Changing a minibinder against a CheW-like protein

The target is a CheW-like domain-containing protein from Virgisporangium, and the sequence used may be just one domain of it.

Target sequence: MNTNERLAELQRVFDASFALPPTPRDDDLIDLLAVTADADSLAVPLAAMAGLAADRSVTPLPGSPPDLLGVAGLRGHLVPVYDLARVLDPRRASRTNGSATVRWLVLAAGTPSFAVAVDRVDGHLRVPRDAIAEPAAGAHTATGPVVHTADGPRPVIDLTAVRHRITARVPAEET

The starting binder, 76 residues long: MSFDSSDFFISAEDIIAILTFFGERNDDFSPDDFEEFFDYLYEELKNHGLSDDAAEELVSIFRSLMRQRRRRRRRR

Backbone model:
């Protein structure tokens, strides 16, 4: 098989991988997306995500809280977009961002829909479940669950907890 | 891979498929075969609406996953 035939075969195999049914995952292993938000190295469970978007325009909303960047159109729907670093630490200084375009949006699974903006997608992690669920034994930890990687610890983000935090700021009687 | 023309979005299921492809699949292809494929992917991502920087960032992640797979197979 010559070089052109090998490239074409690789393209075909890659494209075909998206048409296959999902392979059953090992329940003992957790897939995480490694991301950077501001100065924080974090991890987001893939099971908690609906998807990932890039280079998306975000329309600011007047009078919004500082962590709400605005709304973006994702798959034909408008969703609110939050700055993940400021959701996690509301005292974080505003980052200088003169662009309305956000490099990476992580769309959370579940309802109500929302997305979090991150600055980089650093890679993929696949770790044993017990590497995440075990804070230091017998200790009350303020850090929450972390995963340890070659480039240091990454706190694992709970998108359900993020959803509760952002939703709690909206008065319930307005539903 | 399901790329919309001017609005890049990829589902979490497709992300897993990509990561599996680059991290765990296709022992039949050499590193040189993959380097040509990464050039192809870079152009396809840009054609589907990613900026130069975002496309390069994604391809860099895929390239890194392939290198990690090779190191593990060499048992180092």
């Amino acid at each position: 098989m010559n070089t052109n035939e090998r490239l074409a075969e690789l393209q075909r195999v890659f494209d075909a991988s998206f048409a296959l049914p999902p392979t059953p995952r090992d329940d003992d292993l957790i897939d995480l997306l490694a991301v950077t938000a501001d100065a924080d190295s974090l991890a987001v469970p893939l099971a908690a995500m609906a998807g990932l978007a890039a280079d998306r325009s975000v329309t600011p909303l007047p009078g919004s809280p500082p962590d709400l960047l605005g709304v973006a159109g994702l798959r034909g729907h408008l969703v609110p977009v939050y700055d993940l670093a400021r959701v996690l630490d509301p005292r974080r200084a505003s980052r200088t961002n003169g662009s309305a375009t956000v490099r990476w949006l992580v769309l959370a699974a579940g309802t109500p829909s929302f997305a979090v903006a991150v600055d980089r997608v650093d890679g993929h992690l696949r770790v044993p479940r017990d590497a995440i669920a075990e804070p230091a034994a017998g200790a009350h930890t303020a850090t929450g669950p972390v995963v340890h990687t070659a480039d240091g610890p990454r706190p694992v983000i709970d998108l359900t907890a993020v959803r509760h935090r952002i939703t709690a700021r909206v008065p319930a009687e307005e539903t | 891979m399901s790329f919309d023309s001017s609005d890049f979005f990829i589902s979490a299921e497709d992300i897993i498929a990509i990561l599996t492809f680059f991290g765990e699949r296709n022992d039949d292809f050499s590193p040189d075969d993959f380097e040509e494929f990464f050039d192809y992917l870079y152009e396809e991502l840009k054609n589907h609406g990613l900026s130069d920087d975002a496309a390069e960032e994604l391809v860099s992640i895929f390239r890194s996953l392939m290198r990690q797979r090779r190191r593990r197979r060499r048992r180092r």

The site has two main parts. A target helix offers the hydrophobic side chains of L7, L10, V13, F14 and F18 to the binder's first two helices. The target's strands offer backbone hydrogen bonds at A50 and L52, along with a surface around W104 and V121 to H124, met largely by the binder's third helix.

All the structures and binding outcomes here come from computation, not experiment. Each mutant is made from the best binder so far, called the parent, and is compared with it.

1. Is the predicted effect of F9I+Y40N+E57A on affinity positive, negative, or null? Strongly negative. In the parent, F9 on the binder's strand lies against target G51, L52, A53, R75 and L107. Binder Y40 meets target Q11, while binder E57 forms a salt bridge with target R103 and a hydrogen bond with W104. The mutant has no reliable pose. Losing two rings and a charge plausibly weakens all three patches, but their shares cannot be separated.

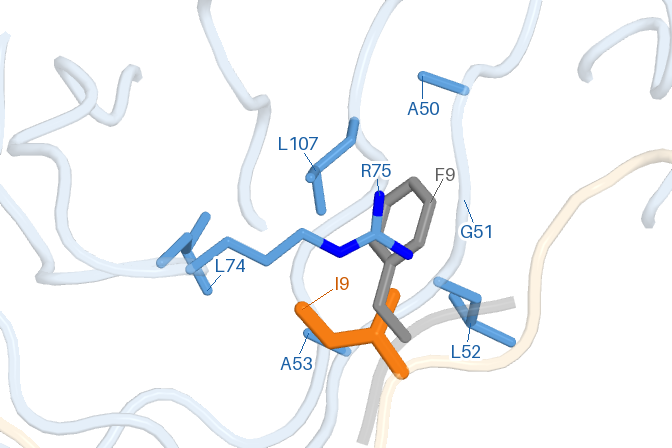
F9I beside target L52, A53, R75 and L107, with the old side chain gray, the new one orange and target residues blue. Dashes in these pictures mark polar contacts in a single prediction; some don't hold up in repeat predictions, and the text doesn't count them.

2. With A12T+E57Y, is predicted binding increased, decreased, or unchanged? Decreased. Binder A12, in the first helix, touches target M49 and shares a backbone hydrogen bond with A50. Threonine brings a hydroxyl to that nonpolar contact, and tyrosine at 57 cannot keep the salt bridge to target R103. Either might explain the decline, though the mutant's placement is too uncertain to tell.

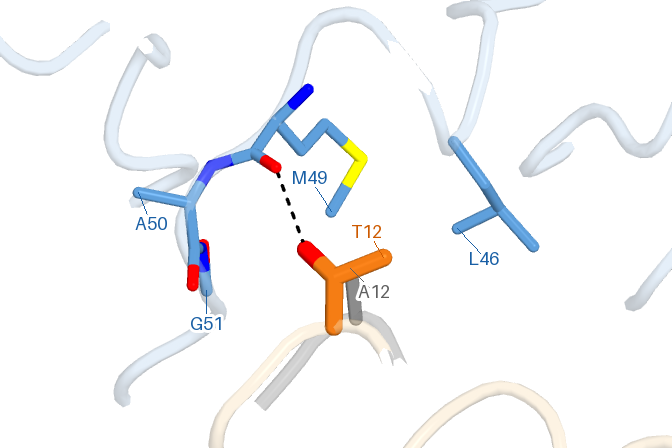
A12T beside target L46, M49, A50 and G51.

3. Does E13M+F21H leave predicted binding intact? No, it impairs it. In the binder's first helix, E13 only grazes target P22, whereas F21 rests on target L10, V13 and F14. Putting a more polar histidine on that hydrophobic face seems the likelier cause, but there is no trustworthy pose to confirm it.

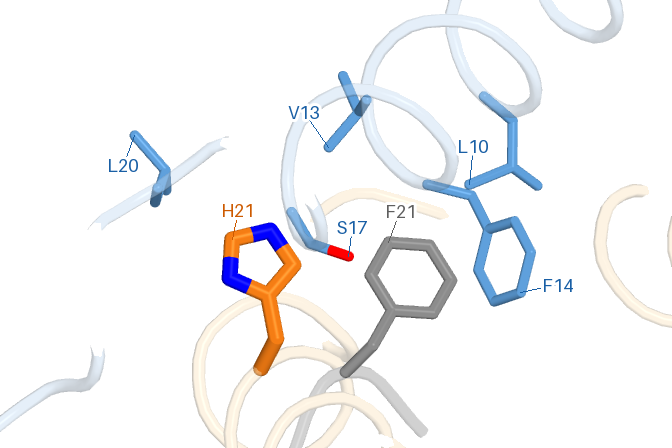
F21H laid onto the parent's pose, near target L10, V13 and F14.

4. Is the computed effect of A17S+E36L on affinity positive, negative, or null? Essentially null, so the parent stays. Binder A17 sits against target F18, while serine only brushes S17, F18 and L20 of the target. Position 36, in the second helix, hardly reaches target T3 and L7 with either side chain, so leucine probably has little to bury.

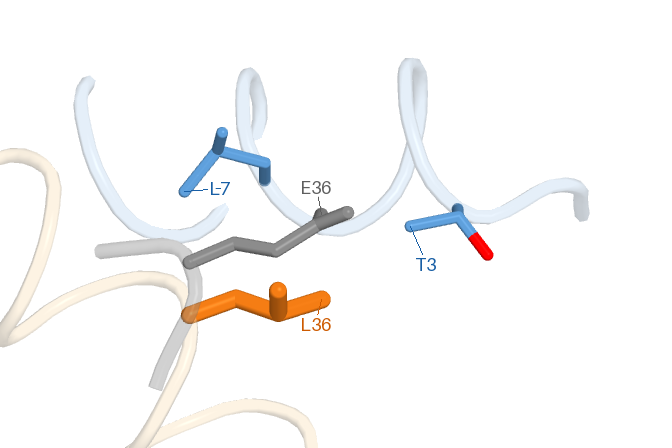
E36L near target T3 and L7.

5. Is modelled binding increased, decreased, or unchanged by I18G+Q68Y? Greatly increased, and this mutant becomes the parent. Binder I18 leans on target F14 and F18, whereas glycine scarcely reaches F18. Position 68, in the third helix, has no steady contact before or after. Elsewhere, binder A12, I16 and E57 gain packing against target A50, R25 and R103 respectively, while some other packing is lost. Removing bulk may let the first helix settle differently, but the contacts do not explain so large a gain.

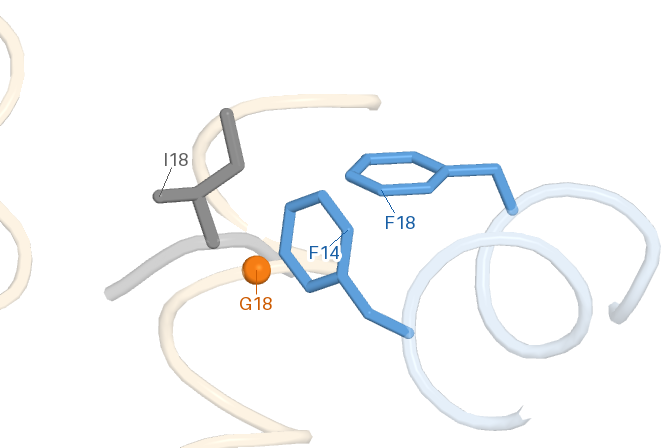
I18G beside target F14 and F18.

6. Is F9L+E36A+L58G expected to leave binding intact? No, it severely impairs it, and no dependable pose emerges. Leucine lacks the flat ring that binder F9 sets among target L52, R75 and L107. Glycine at 58 removes the side chain touching target W104 and may loosen the third helix. Binder E36 has little contact to lose, making it the least likely cause.

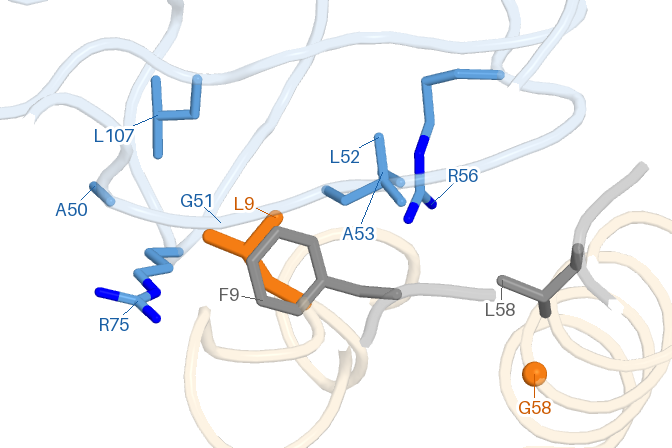
F9L+L58G with target L52, A53, R56, R75 and L107.

7. Is the predicted effect of I10M+F37I on affinity positive, negative, or null? Strongly negative. Methionine at 10 keeps the strand's backbone hydrogen bond to target L52. In the second helix, F37 spans target L7, L10, Q11 and F14, but isoleucine reaches only L10 and F14. Packing on target M49 and L52 also slips, although binder E24 gains salt bridges to target R25 and R126. The cost may lie in poorer hydrophobic fit at either part of the site.

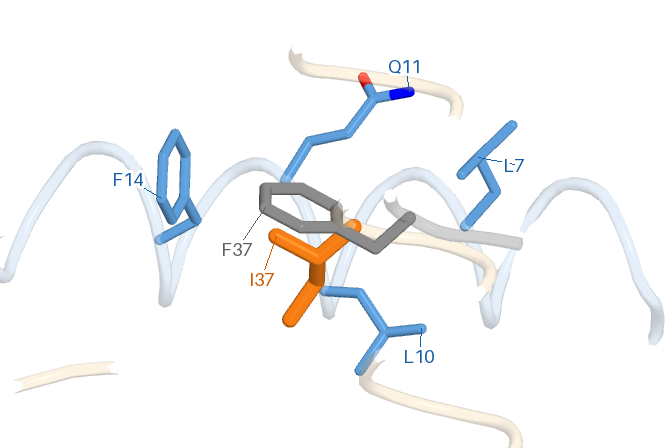
F37I against target L7, L10, Q11 and F14.

8. With F8M+L19I+E36Q, is computed binding increased, decreased, or unchanged? Decreased. The backbone hydrogen bond from binder loop position 8 moves from target R56 to A54. Position 19 still touches target H124, and 36 remains peripheral. Farther away, binder E57 loses packing on target R103 and W104 while gaining a salt bridge to R120. This rearrangement may be the cost, though it cannot be traced to one change.

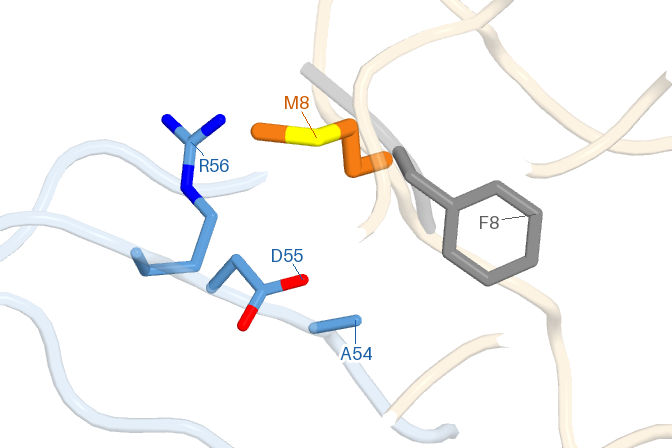
F8M beside target A54, D55 and R56.

9. Does F37L leave predicted binding intact? Yes, and it improves it, so the change is carried forward. Leucine keeps contact with target L10 and F14 and gives up L7 and Q11, while binder Y40 gains a hydrogen bond to target D15. Isoleucine touches the same pair in mutant 7, so those contacts alone do not explain the difference. Leucine may suit the helix better, or I10M may account for that earlier loss.

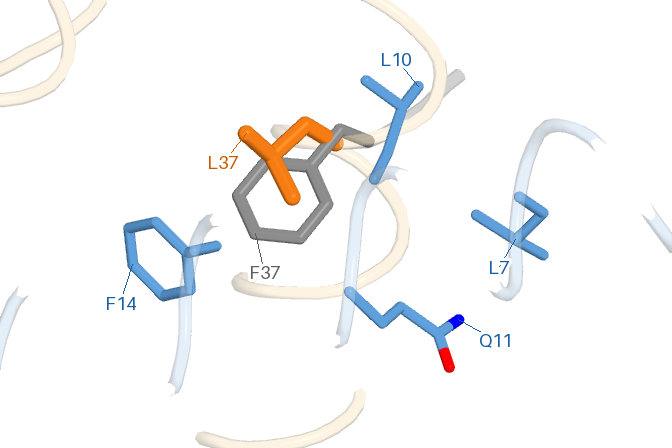
F37L against target L7, L10, Q11 and F14.

10. Is the modelled effect of T20Y+L65A on affinity positive, negative, or null? Positive, and both changes join the parent. Binder T20 only skims a target loop, whereas tyrosine lies against its T23 and R25 and hydrogen bonds to R25. Position 65 makes little contact either way, but nearby binder Y68 now meets target H124 and bonds to the backbone of R126. Longer reach at 20 and extra room at 65 could both contribute.

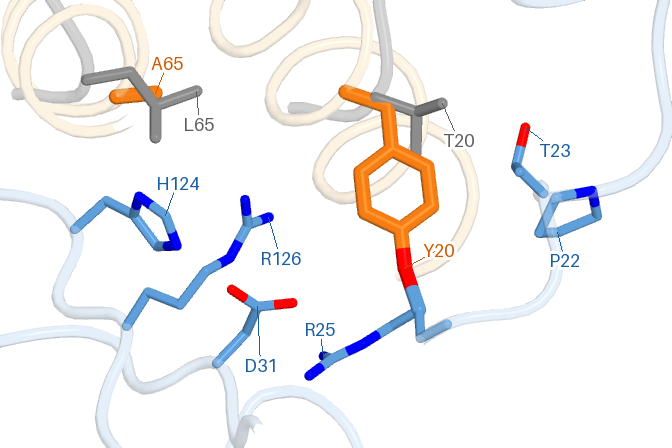
T20Y+L65A with target P22, T23, R25, H124 and R126.

11. Is predicted binding increased, decreased, or unchanged by F22M+I61Q? Greatly decreased. Binder F22 rests on target F14, and I61 in the third helix fits against target L33 and V121. The mutant cannot be placed reliably. It probably suffers from losing an aromatic contact, from putting a polar amide on a hydrophobic patch, or from both.

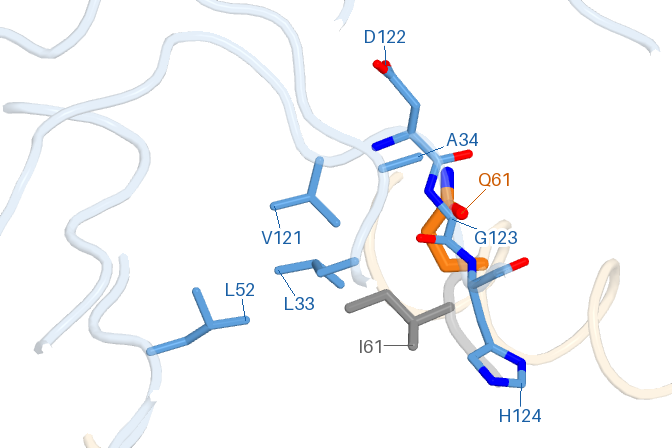
I61Q laid onto the parent's pose, near target L33, L52 and V121.

12. Does L41D leave computed binding intact? No, it impairs it. Leucine in the second helix touches target F14, while aspartate finds no steady partner. The pose shifts, and binder D14 and A17 lose their hold on target F18. Since this change comes alone, it suggests that a short, charged side chain is a poor match beside the target's hydrophobic helix face.

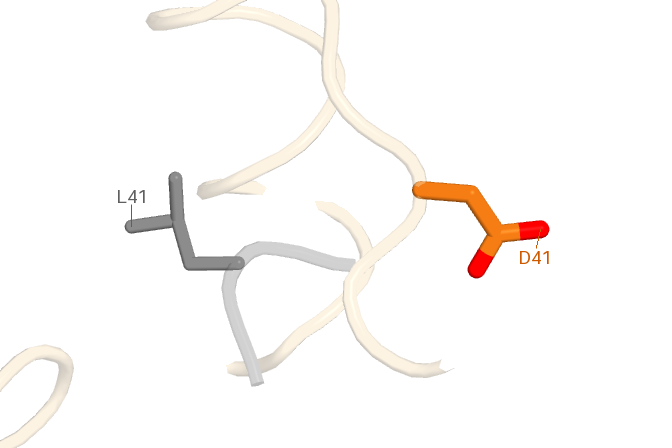
L41D, with the parent laid onto the mutant's pose and no target residue near enough to draw.

13. Is the expected effect of L19F+S64W on affinity positive, negative, or null? Strongly negative. Phenylalanine at 19 keeps contact with target H124 and adds L46. Binder S64 hydrogen bonds to the backbone of target H124, but tryptophan loses that bond and only grazes the residue. Packing on target T23, A50 and R103 is also reduced, so two large rings near H124 may crowd the interface.

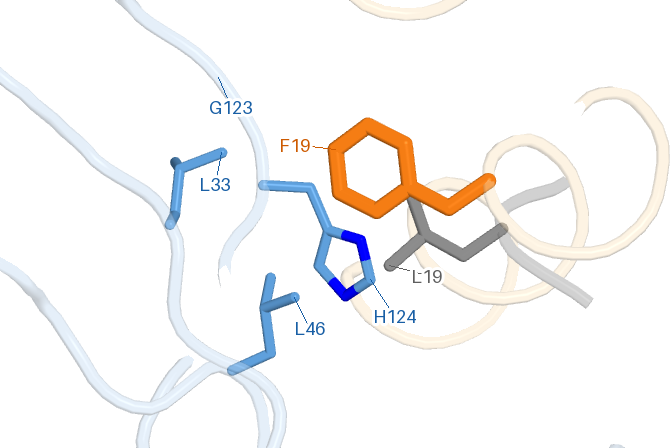
L19F among target L33, L46, G123 and H124.

14. With E57M+I61W, is modelled binding increased, decreased, or unchanged? Greatly decreased, with no convincing pose. The parent's E57 forms a salt bridge to target R103 and hydrogen bonds to W104 and the backbone of V121, a network methionine cannot reproduce. Tryptophan at 61 remains hydrophobic but may be too large for the space by target L33 and V121.

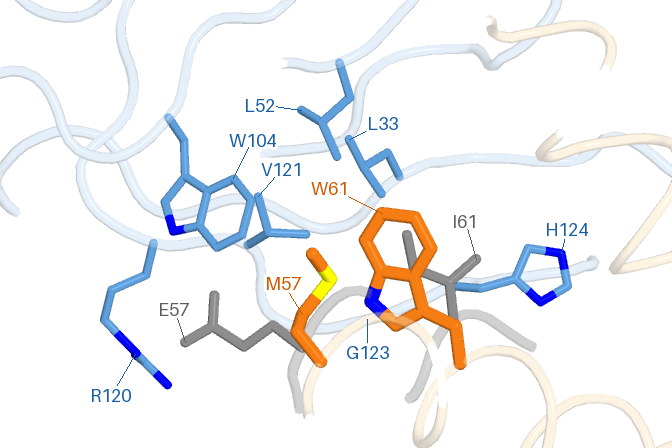
E57M+I61W with target L33, W104, R120 and V121.

15. Does F9L+F21I+L58S leave predicted binding intact? No, it severely impairs it. In the parent, F9 covers the target's strand around L52, F21 meets target V13, F14 and S17, and L58 touches target W104. All three side chains shrink, and the one at 58 turns polar. Lost hydrophobic packing is a reasonable inference, although the new contacts are too uncertain to read.

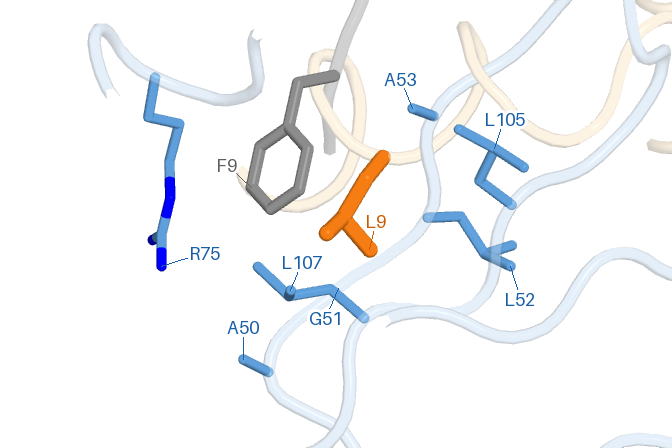
F9L laid onto the parent's pose, near target L52, A53, R75 and L107.

16. Is the predicted effect of F21Y on affinity positive, negative, or null? About null, and the parent keeps phenylalanine. Tyrosine meets the same target residues, V13, F14 and S17. The shared ring appears to do the work, with the hydroxyl tolerated but adding no clear benefit.

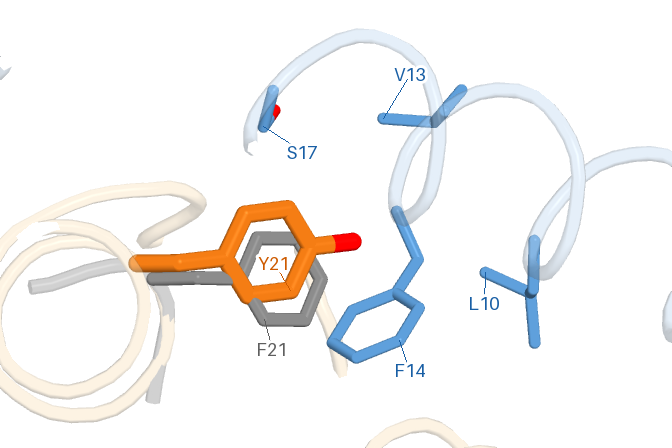
F21Y beside target L10, V13, F14 and S17.

17. Is computed binding increased, decreased, or unchanged by D7N+A12V+S60N? Increased, and all three are kept. Loop position 7 trades a backbone hydrogen bond with target R56 for packing against it. Valine at 12 preserves alanine's contacts with target M49 and A50 and also reaches hydrophobic L46. Asparagine at 60 hydrogen bonds to the backbone of target D122, which serine only brushes. Binder E24 also gains a salt bridge to target R25. Any of these could contribute.

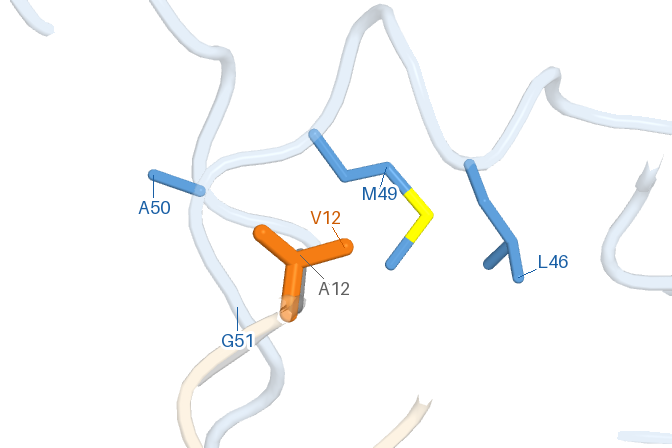
A12V beside target L46, M49, A50 and G51.

18. Is Y40K+E57D+L58E predicted to leave binding intact? No, it severely impairs it, leaving no reliable pose. Lysine at 40 removes the ring lying on target Q11. Aspartate at 57 keeps the charge but may be too short to bond with target R103, W104 and V121 together. Glutamate at 58 puts a charge where leucine meets the ring of target W104.

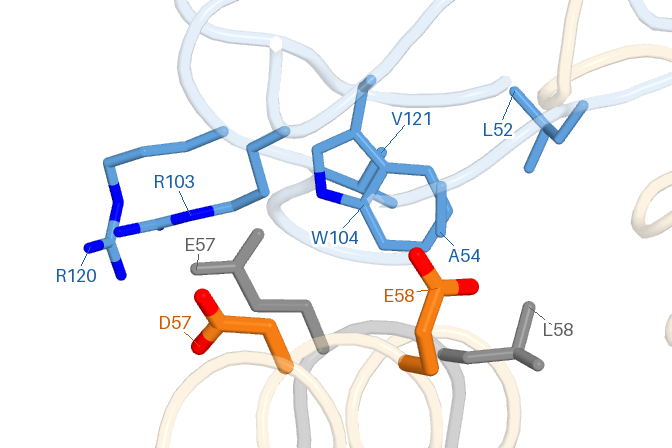
E57D+L58E laid onto the parent's pose, near target R103, W104, R120 and V121.

The best design overall is mutant 17, which carries D7N+A12V+I18G+T20Y+F37L+S60N+L65A+Q68Y. It has a confidently modelled interface and is predicted to bind far better than the starting binder.

Its sequence: MSFDSSNFFISVEDIIAGLYFFGERNDDFSPDDFEELFDYLYEELKNHGLSDDAAEELVNIFRSAMRYRRRRRRRR

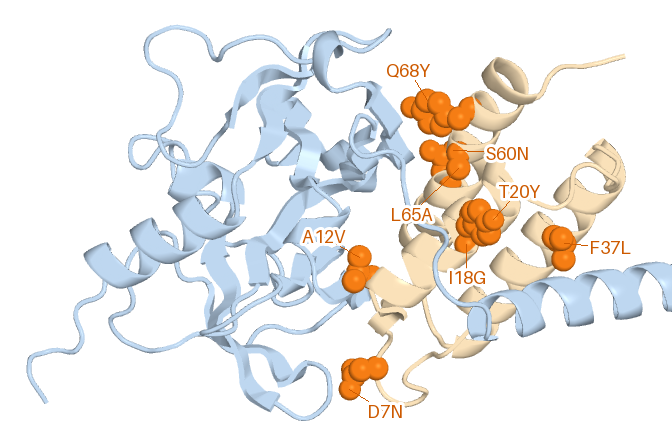
The whole final complex, with the target pale blue, the binder pale orange and side chains that differ from the start as orange spheres.

What does this target want from a binder? Along the target's helix, the predictions favor hydrophobic binder side chains: phenylalanine or tyrosine at 21, leucine over phenylalanine at 37, and leucine over aspartate at 41. These preferences rest on single changes, while the others come from combinations and are less certain. They include keeping binder F22 and Y40 against the same helix.

At the target's strands, the predictions favor phenylalanine at binder position 9, backbone pairing through 10 and 12, valine at 12, and medium-sized aliphatic side chains at 19, 58 and 61. Glutamate at 57 supplies a polar anchor to target R103, W104 and V121, supported by hydrogen bonds from binder N60 and S64 to the target's backbone. Small residues at 18 and 65 do well in the company of tyrosines at 20 and 68.

The predictions argue against replacing binder F9 or E57, putting polar groups into the hydrophobic contacts at 41, 58 or 61, and adding large rings at 19, 61 or 64.